Side-chain changes in a minibinder against an Rrf2 family regulator

The target is a bacterial transcriptional regulator of the Rrf2 family, or possibly one domain of it. Its site is mostly helical and mixes nonpolar side chains with polar and charged ones.

Target sequence: MYSRPTEYALRALTYMGVRNPRGVTRVQEIAQAEDLPAPFLAKVLQQLARSGLLTSVKGPKGGFGFSRPPEEISLMDVVAVVDGTDGFTRCAVGLAECSDEAPCPLHDAWKPLRTQINDYLQGISVADLATALNRKRQILQRKIPARASAGS

Starting binder, 75 residues: SSDLEDFIEWFANQYGGDELGREATRLLREILRRFGRFITERTLERIFEALDEDDMEAFIREIRRVLRELARANQ

Folding the sequences together gives this model.
């Protein structure tokens, strides 16, 4: 569905949404917590800042923050920045673009499925992911008590 | 996928539309093909840190240096 770099972005934004949705979070903190390559993560987050989804603060105490509430940032917003939109407009059989004027053999079946996928990604926010992660964490803590483990 | 594979995919998507970006992509793929099995975490971080989107030529110079160093180390 989306690339590994997009996965890294989503994990980072979810962490930020759980831990510090209103402030600035350092790349090193996110990378350590999520076990991600810090210099690569920094490049992906800078890409998101250039797009306007994040703000960046320079300097030794800098990092990244949300440019608007995480409730207003959809998964599609993130996927579109990191991966682009080509995968959501391409024909299932490899034609350059799906078109009602020149439909591929699968057009009638593929177009509704692609629309459902896009609607799903647009309907989920970074805040929804943060909420879901918190809920999952609470369930796991009830079954397996946290010990010195709270690295996230 | 390895961290280098993921970086190359991301890099090519971002910068592969012009000549310098394509050259850097080719060099990165050569490193992956020839040395991906034993590239160290330190070398990966060096590659990732070297990218300066405002100076792609500097990135290419550093990637060429990494490639030469890897080639010498594995003679």

The site includes the target's R4 and P5, a stretch holding P37, P39, F40, K43, V44, Q47 and R50, and V82 to G84. Each round makes one change to the incumbent, the best binder so far, and compares the result with it. All structures here are predicted, and every outcome is inferred from them rather than measured.

1. What does F48I do in binder helix 3, where the phenylalanine lies against the target's P37, P39 and F40? Predicted binding is weaker, and the starting design stays. The variant cannot be placed reliably on the target. In this sequence, the smaller, branched side chain may fail to make up for the ring.

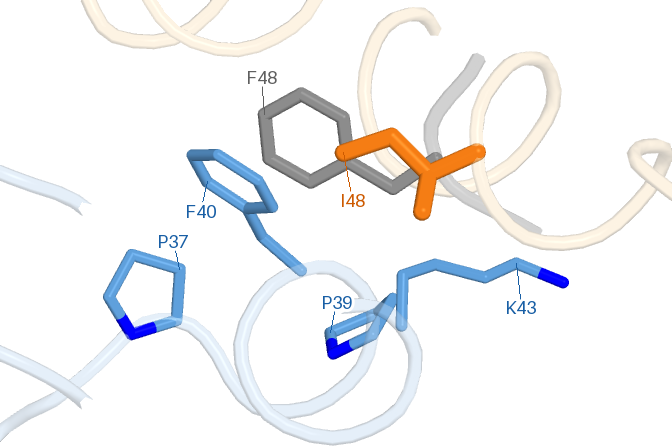
F48I with the target's P37, P39, F40 and K43, showing the old side chain in gray, the new one in orange and target residues in blue. Here and below, any dashes link polar atoms that lie close in one sampled model; the discussion ignores those that don't recur across predictions.

2. How does E49D fare, shortening a helix 3 glutamate that rests on the target's P39? It scores far below the incumbent, and its position on the target is uncertain. The charge is unchanged, so lost reach or aspartate's poorer fit to a helix may be responsible.

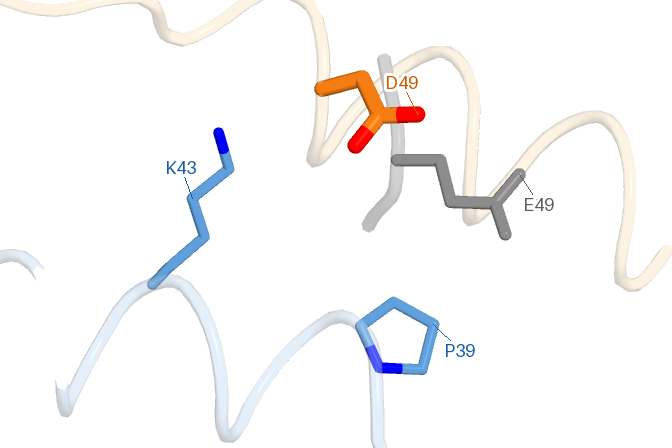
E49D beside the target's P39 and K43.

3. What follows from L51S, at a loop leucine that touches the target's K43 and hydrogen-bonds to it through the backbone? Predicted affinity decreases sharply, with no dependable model of the complex. Serine has the same backbone groups, which suggests that the leucine side chain helps to hold the loop in place.

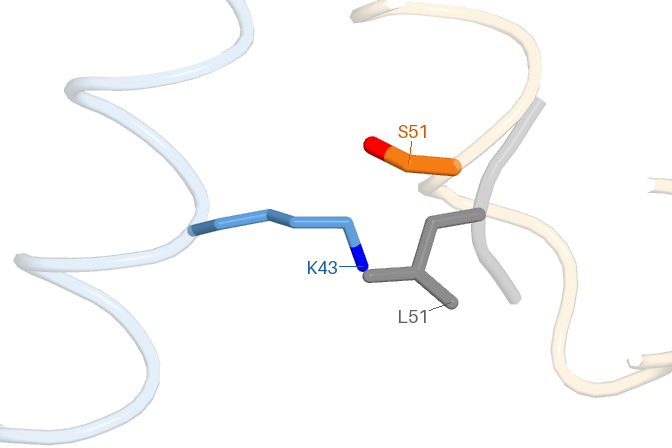
L51S with the target's K43.

4. What happens when F48Y adds a hydroxyl to the ring that meets the target's P37, P39 and F40? The modelled interface deteriorates badly, and no clear binding arrangement emerges. A likely reason is that this nonpolar patch offers the hydroxyl neither room nor a partner.

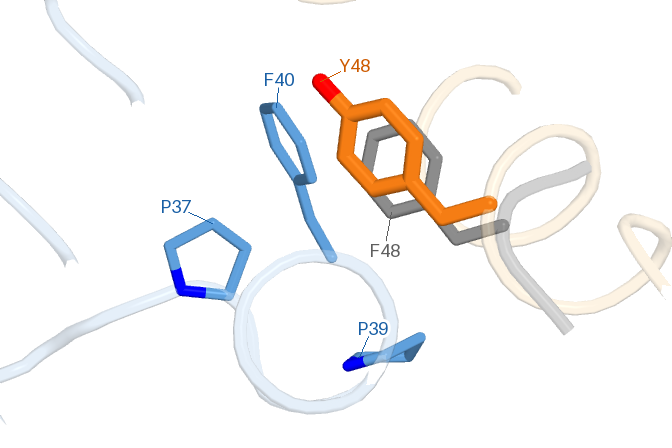
F48Y near the target's P37, P39 and F40.

5. How does F7I affect helix 1, whose phenylalanine sits against the target's F40? Predicted binding is much weaker, and the new contacts cannot be read with confidence. Isoleucine is also hydrophobic, so the flat shape or reach of the ring probably matters.

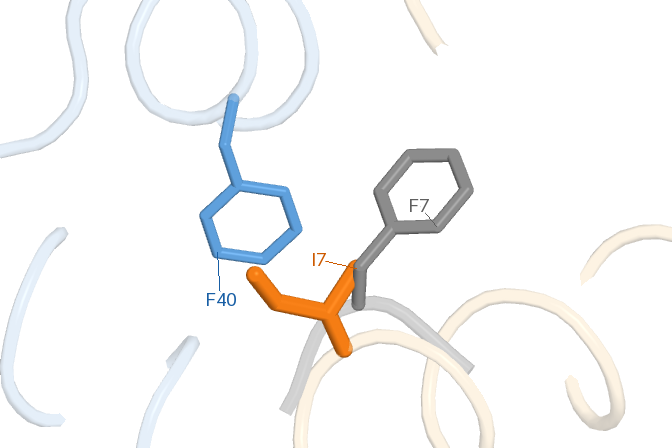
F7I with the target's F40.

6. What comes of D3E, lengthening a helix 1 aspartate that hydrogen-bonds to the target's Y8 and touches its P37? Predicted affinity increases, and this variant becomes the incumbent. The glutamate keeps the P37 contact but loses the hydrogen bond, so the contacts do not explain the gain. Glutamate's greater preference for helices may contribute.

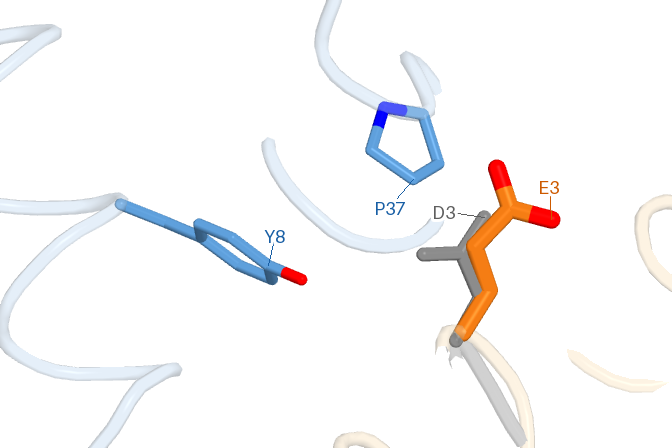
D3E alongside the target's Y8 and P37.

7. Where does L51F rank, with a ring replacing the loop leucine whose backbone bonds to the target's K43? It scores far below the incumbent and has no trustworthy placement. Since serine also does poorly, the loop seems to need something near leucine's size and shape.

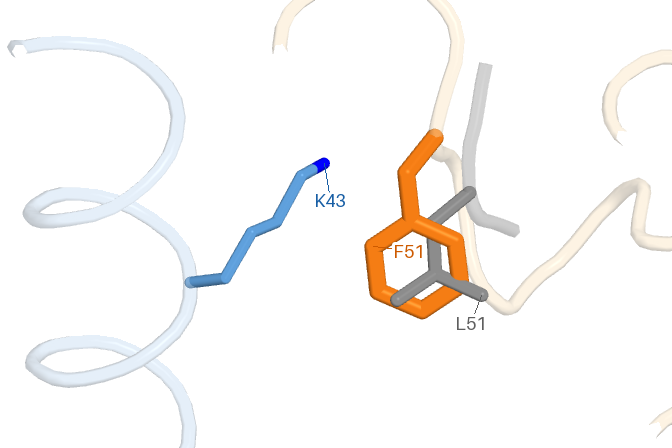
L51F next to the target's K43.

8. What is the effect of N13D, at a helix 1 asparagine that hydrogen-bonds to the backbone of the target's V82? Predicted affinity decreases steeply, leaving the bound arrangement in doubt. Asparagine can donate a hydrogen bond to a backbone carbonyl and aspartate cannot, which may explain the loss. The new charge might also repel the target's D83.

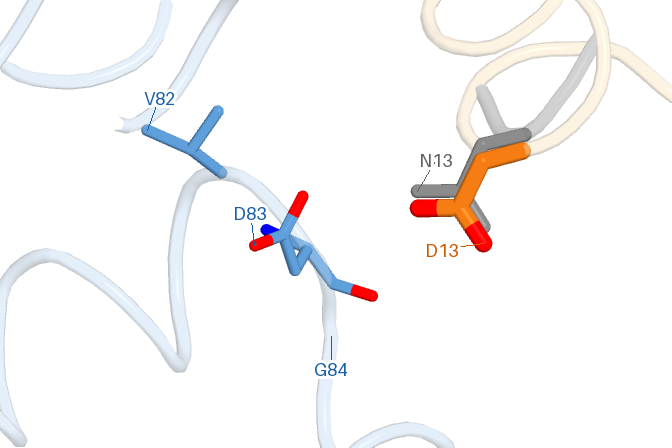
N13D with the target's V82, D83 and G84.

9. What does E53P do to the loop where glutamate lies along the target's R50 and forms a salt bridge with it? The modelled interface deteriorates. Proline only grazes the arginine and has no charge to pair with it, so the missing salt bridge is a plausible cause.

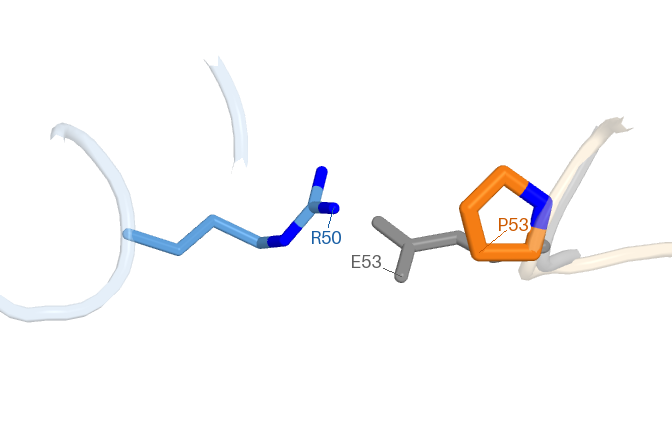
E53P beside the target's R50.

10. How does E53D compare, shortening that same glutamate, which both touches and pairs with the target's R50? It scores below the incumbent. Aspartate keeps the salt bridge but no longer nestles against the arginine, suggesting that close contact counts as well as charge.

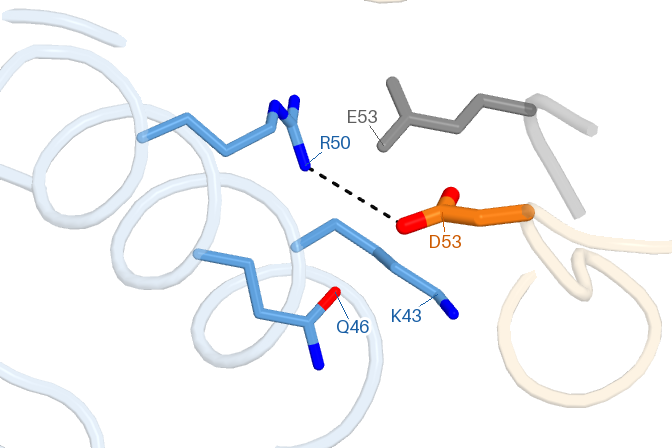
E53D with the target's K43, Q46 and R50.

11. What happens when E49F puts an aromatic ring in place of the helix 3 glutamate on the target's P39? Predicted binding is far weaker, and the model settles on no reliable complex. Rings often sit well on proline, but this result and E49D together hint that the position needs a long, flexible, polar side chain.

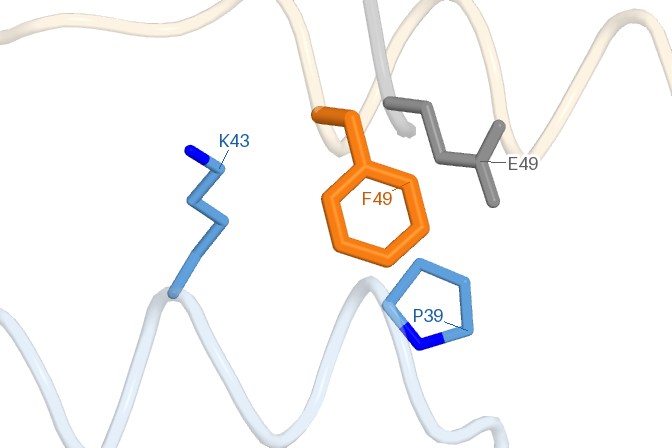
E49F near the target's P39 and K43.

12. What follows from D6H, at a helix 1 aspartate that contacts the target's R4 and Y8, with a salt bridge to the first and a hydrogen bond to the second? Predicted affinity decreases. Histidine retains only the packing against R4, while the binder's E3 picks up a hydrogen bond to the target's Y8. That exchange apparently does not make up for the lost charge pair.

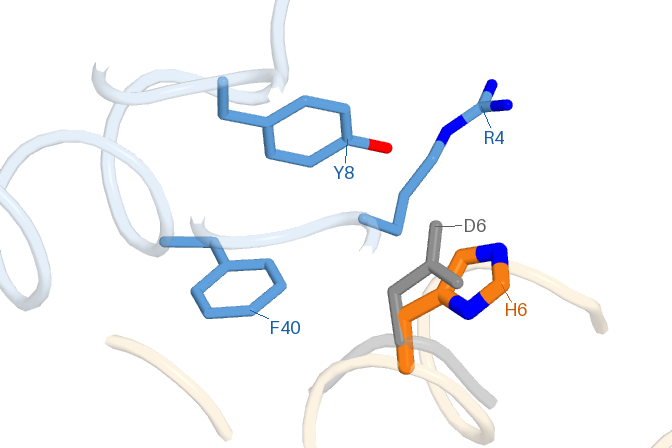
D6H with the target's R4, Y8 and F40.

13. How does E45S fare, trimming a helix 3 glutamate that leans on the target's P39? The modelled interface improves, and the incumbent now carries D3E+E45S. Serine hardly reaches the proline, while the binder's N13 gains contact with the target's D83 and a hydrogen bond to its backbone. A smaller side chain may let the binder settle differently across the site.

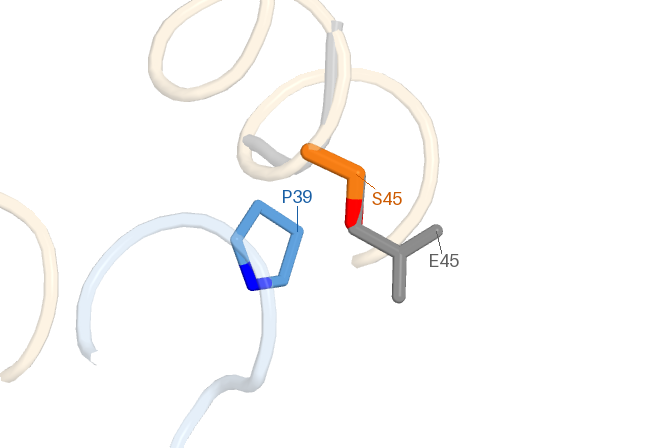
E45S next to the target's P39.

14. What does F48I do on this incumbent, where the phenylalanine touches the target's P39 and F40? Predicted binding is much stronger, and the change is carried forward. Isoleucine keeps those contacts and adds the target's K43, while the binder's Q14 and Y15 gain hydrogen bonds to the target's R50. The binder's D6 loses contact with the target's Y8, and its N13 loses the hydrogen bond to the target's D83. The same change scores below the starting design in round 1, so D3E, E45S or both probably permit a shifted fit that suits isoleucine.

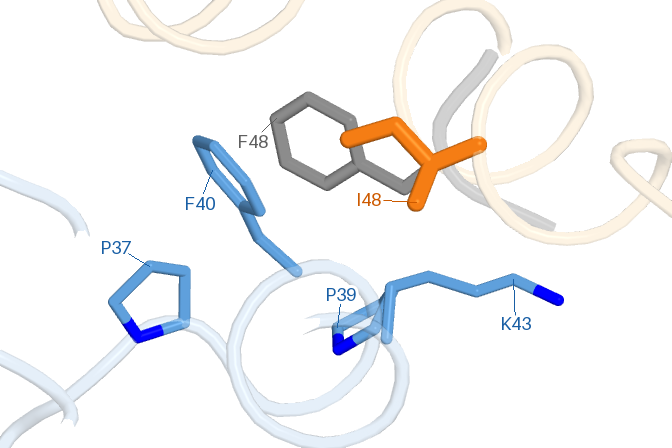
F48I among the target's P37, P39, F40 and K43.

15. Where does E53D rank now, with the loop glutamate still lying against the target's R50 in a salt bridge? Predicted affinity is essentially unchanged, and the incumbent stays. Aspartate here preserves both the packing and the charge pair, which may be why it avoids the penalty of round 10.

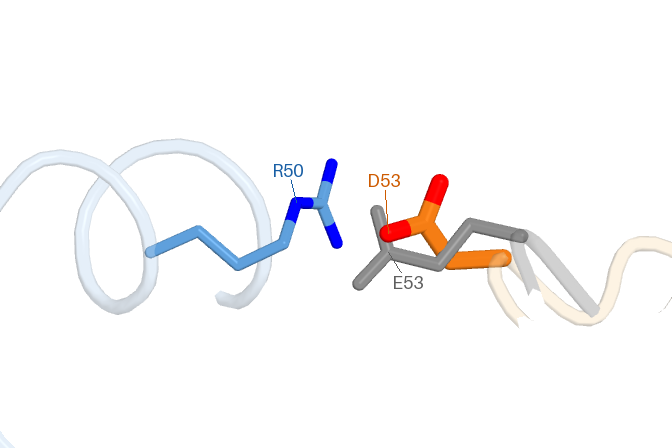
E53D alongside the target's R50.

16. What comes of F7I in this background, where the helix 1 ring still meets the target's F40? The modelled interface deteriorates severely, and the binder's placement is again unreliable. The intervening changes do not appear to ease the need for a ring here.

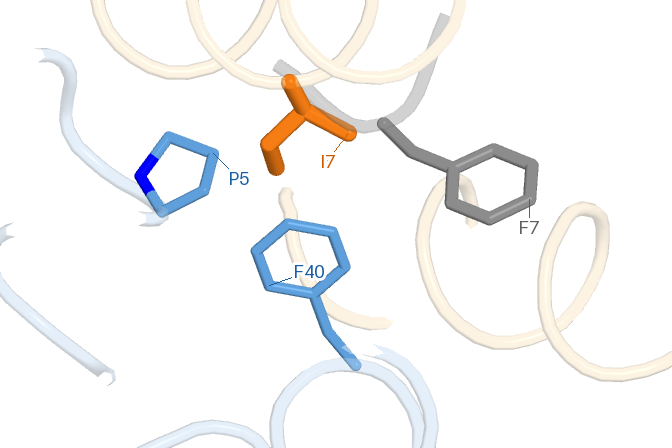
F7I with the target's P5 and F40.

17. How does F7N fare, setting a polar amide where phenylalanine contacts the target's F40? It scores far below the incumbent and yields no credible bound structure. Asparagine gives up both the ring and its nonpolar surface, so the result is consistent with a need for aromatic packing.

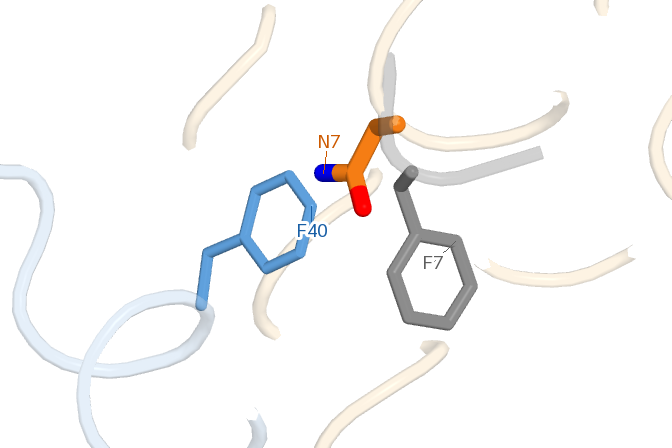
F7N laid onto the earlier design's pose, with the target's F40.

The best design overall is D3E+E45S+F48I. It scores far above the starting design, and its interface is predicted with confidence.

Final sequence: SSELEDFIEWFANQYGGDELGREATRLLREILRRFGRFITERTLSRIIEALDEDDMEAFIREIRRVLRELARANQ

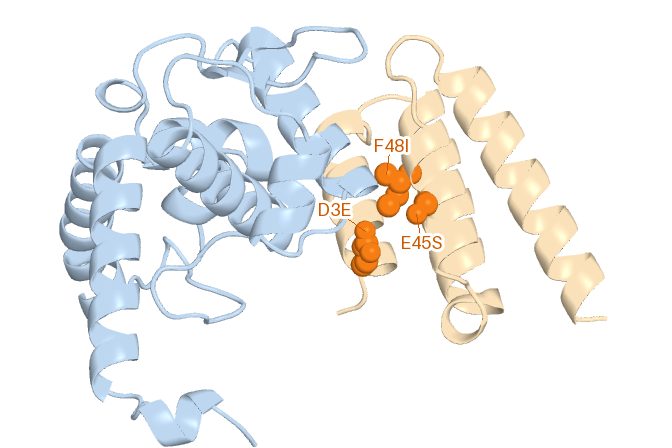
The whole final complex, with the target in pale blue, the binder in pale orange and the side chains that differ from the start as orange spheres.

The predictions favor a nonpolar core around the target's F40, built from the binder's F7, W10 and I48. Position 7 does best with phenylalanine. The binder's W10 also reaches the target's P5, K43 and Q47, though no round varies it. Isoleucine is preferred at 48 in the design with glutamate at 3 and a small serine at 45, whereas phenylalanine does better without them.

Around that core, the predictions favor acids facing the target's arginines: binder D6 for R4, and binder E53 for R50, with aspartate an equal at 53 in the final background. The binder's Q14 and Y15 supply hydrogen bonds to the target's R50, and the backbone of its L51 bonds to the target's K43. Leucine at 51, asparagine at 13 and glutamate at 49 are best kept, although the last two are not among the final design's main contacts.

In the binder, the predictions argue against removing the ring at 7, adding a hydroxyl to the ring at 48, losing the negative charge at 6 or 53, placing an acid at 13, and shrinking or enlarging the side chains at 49 and 51.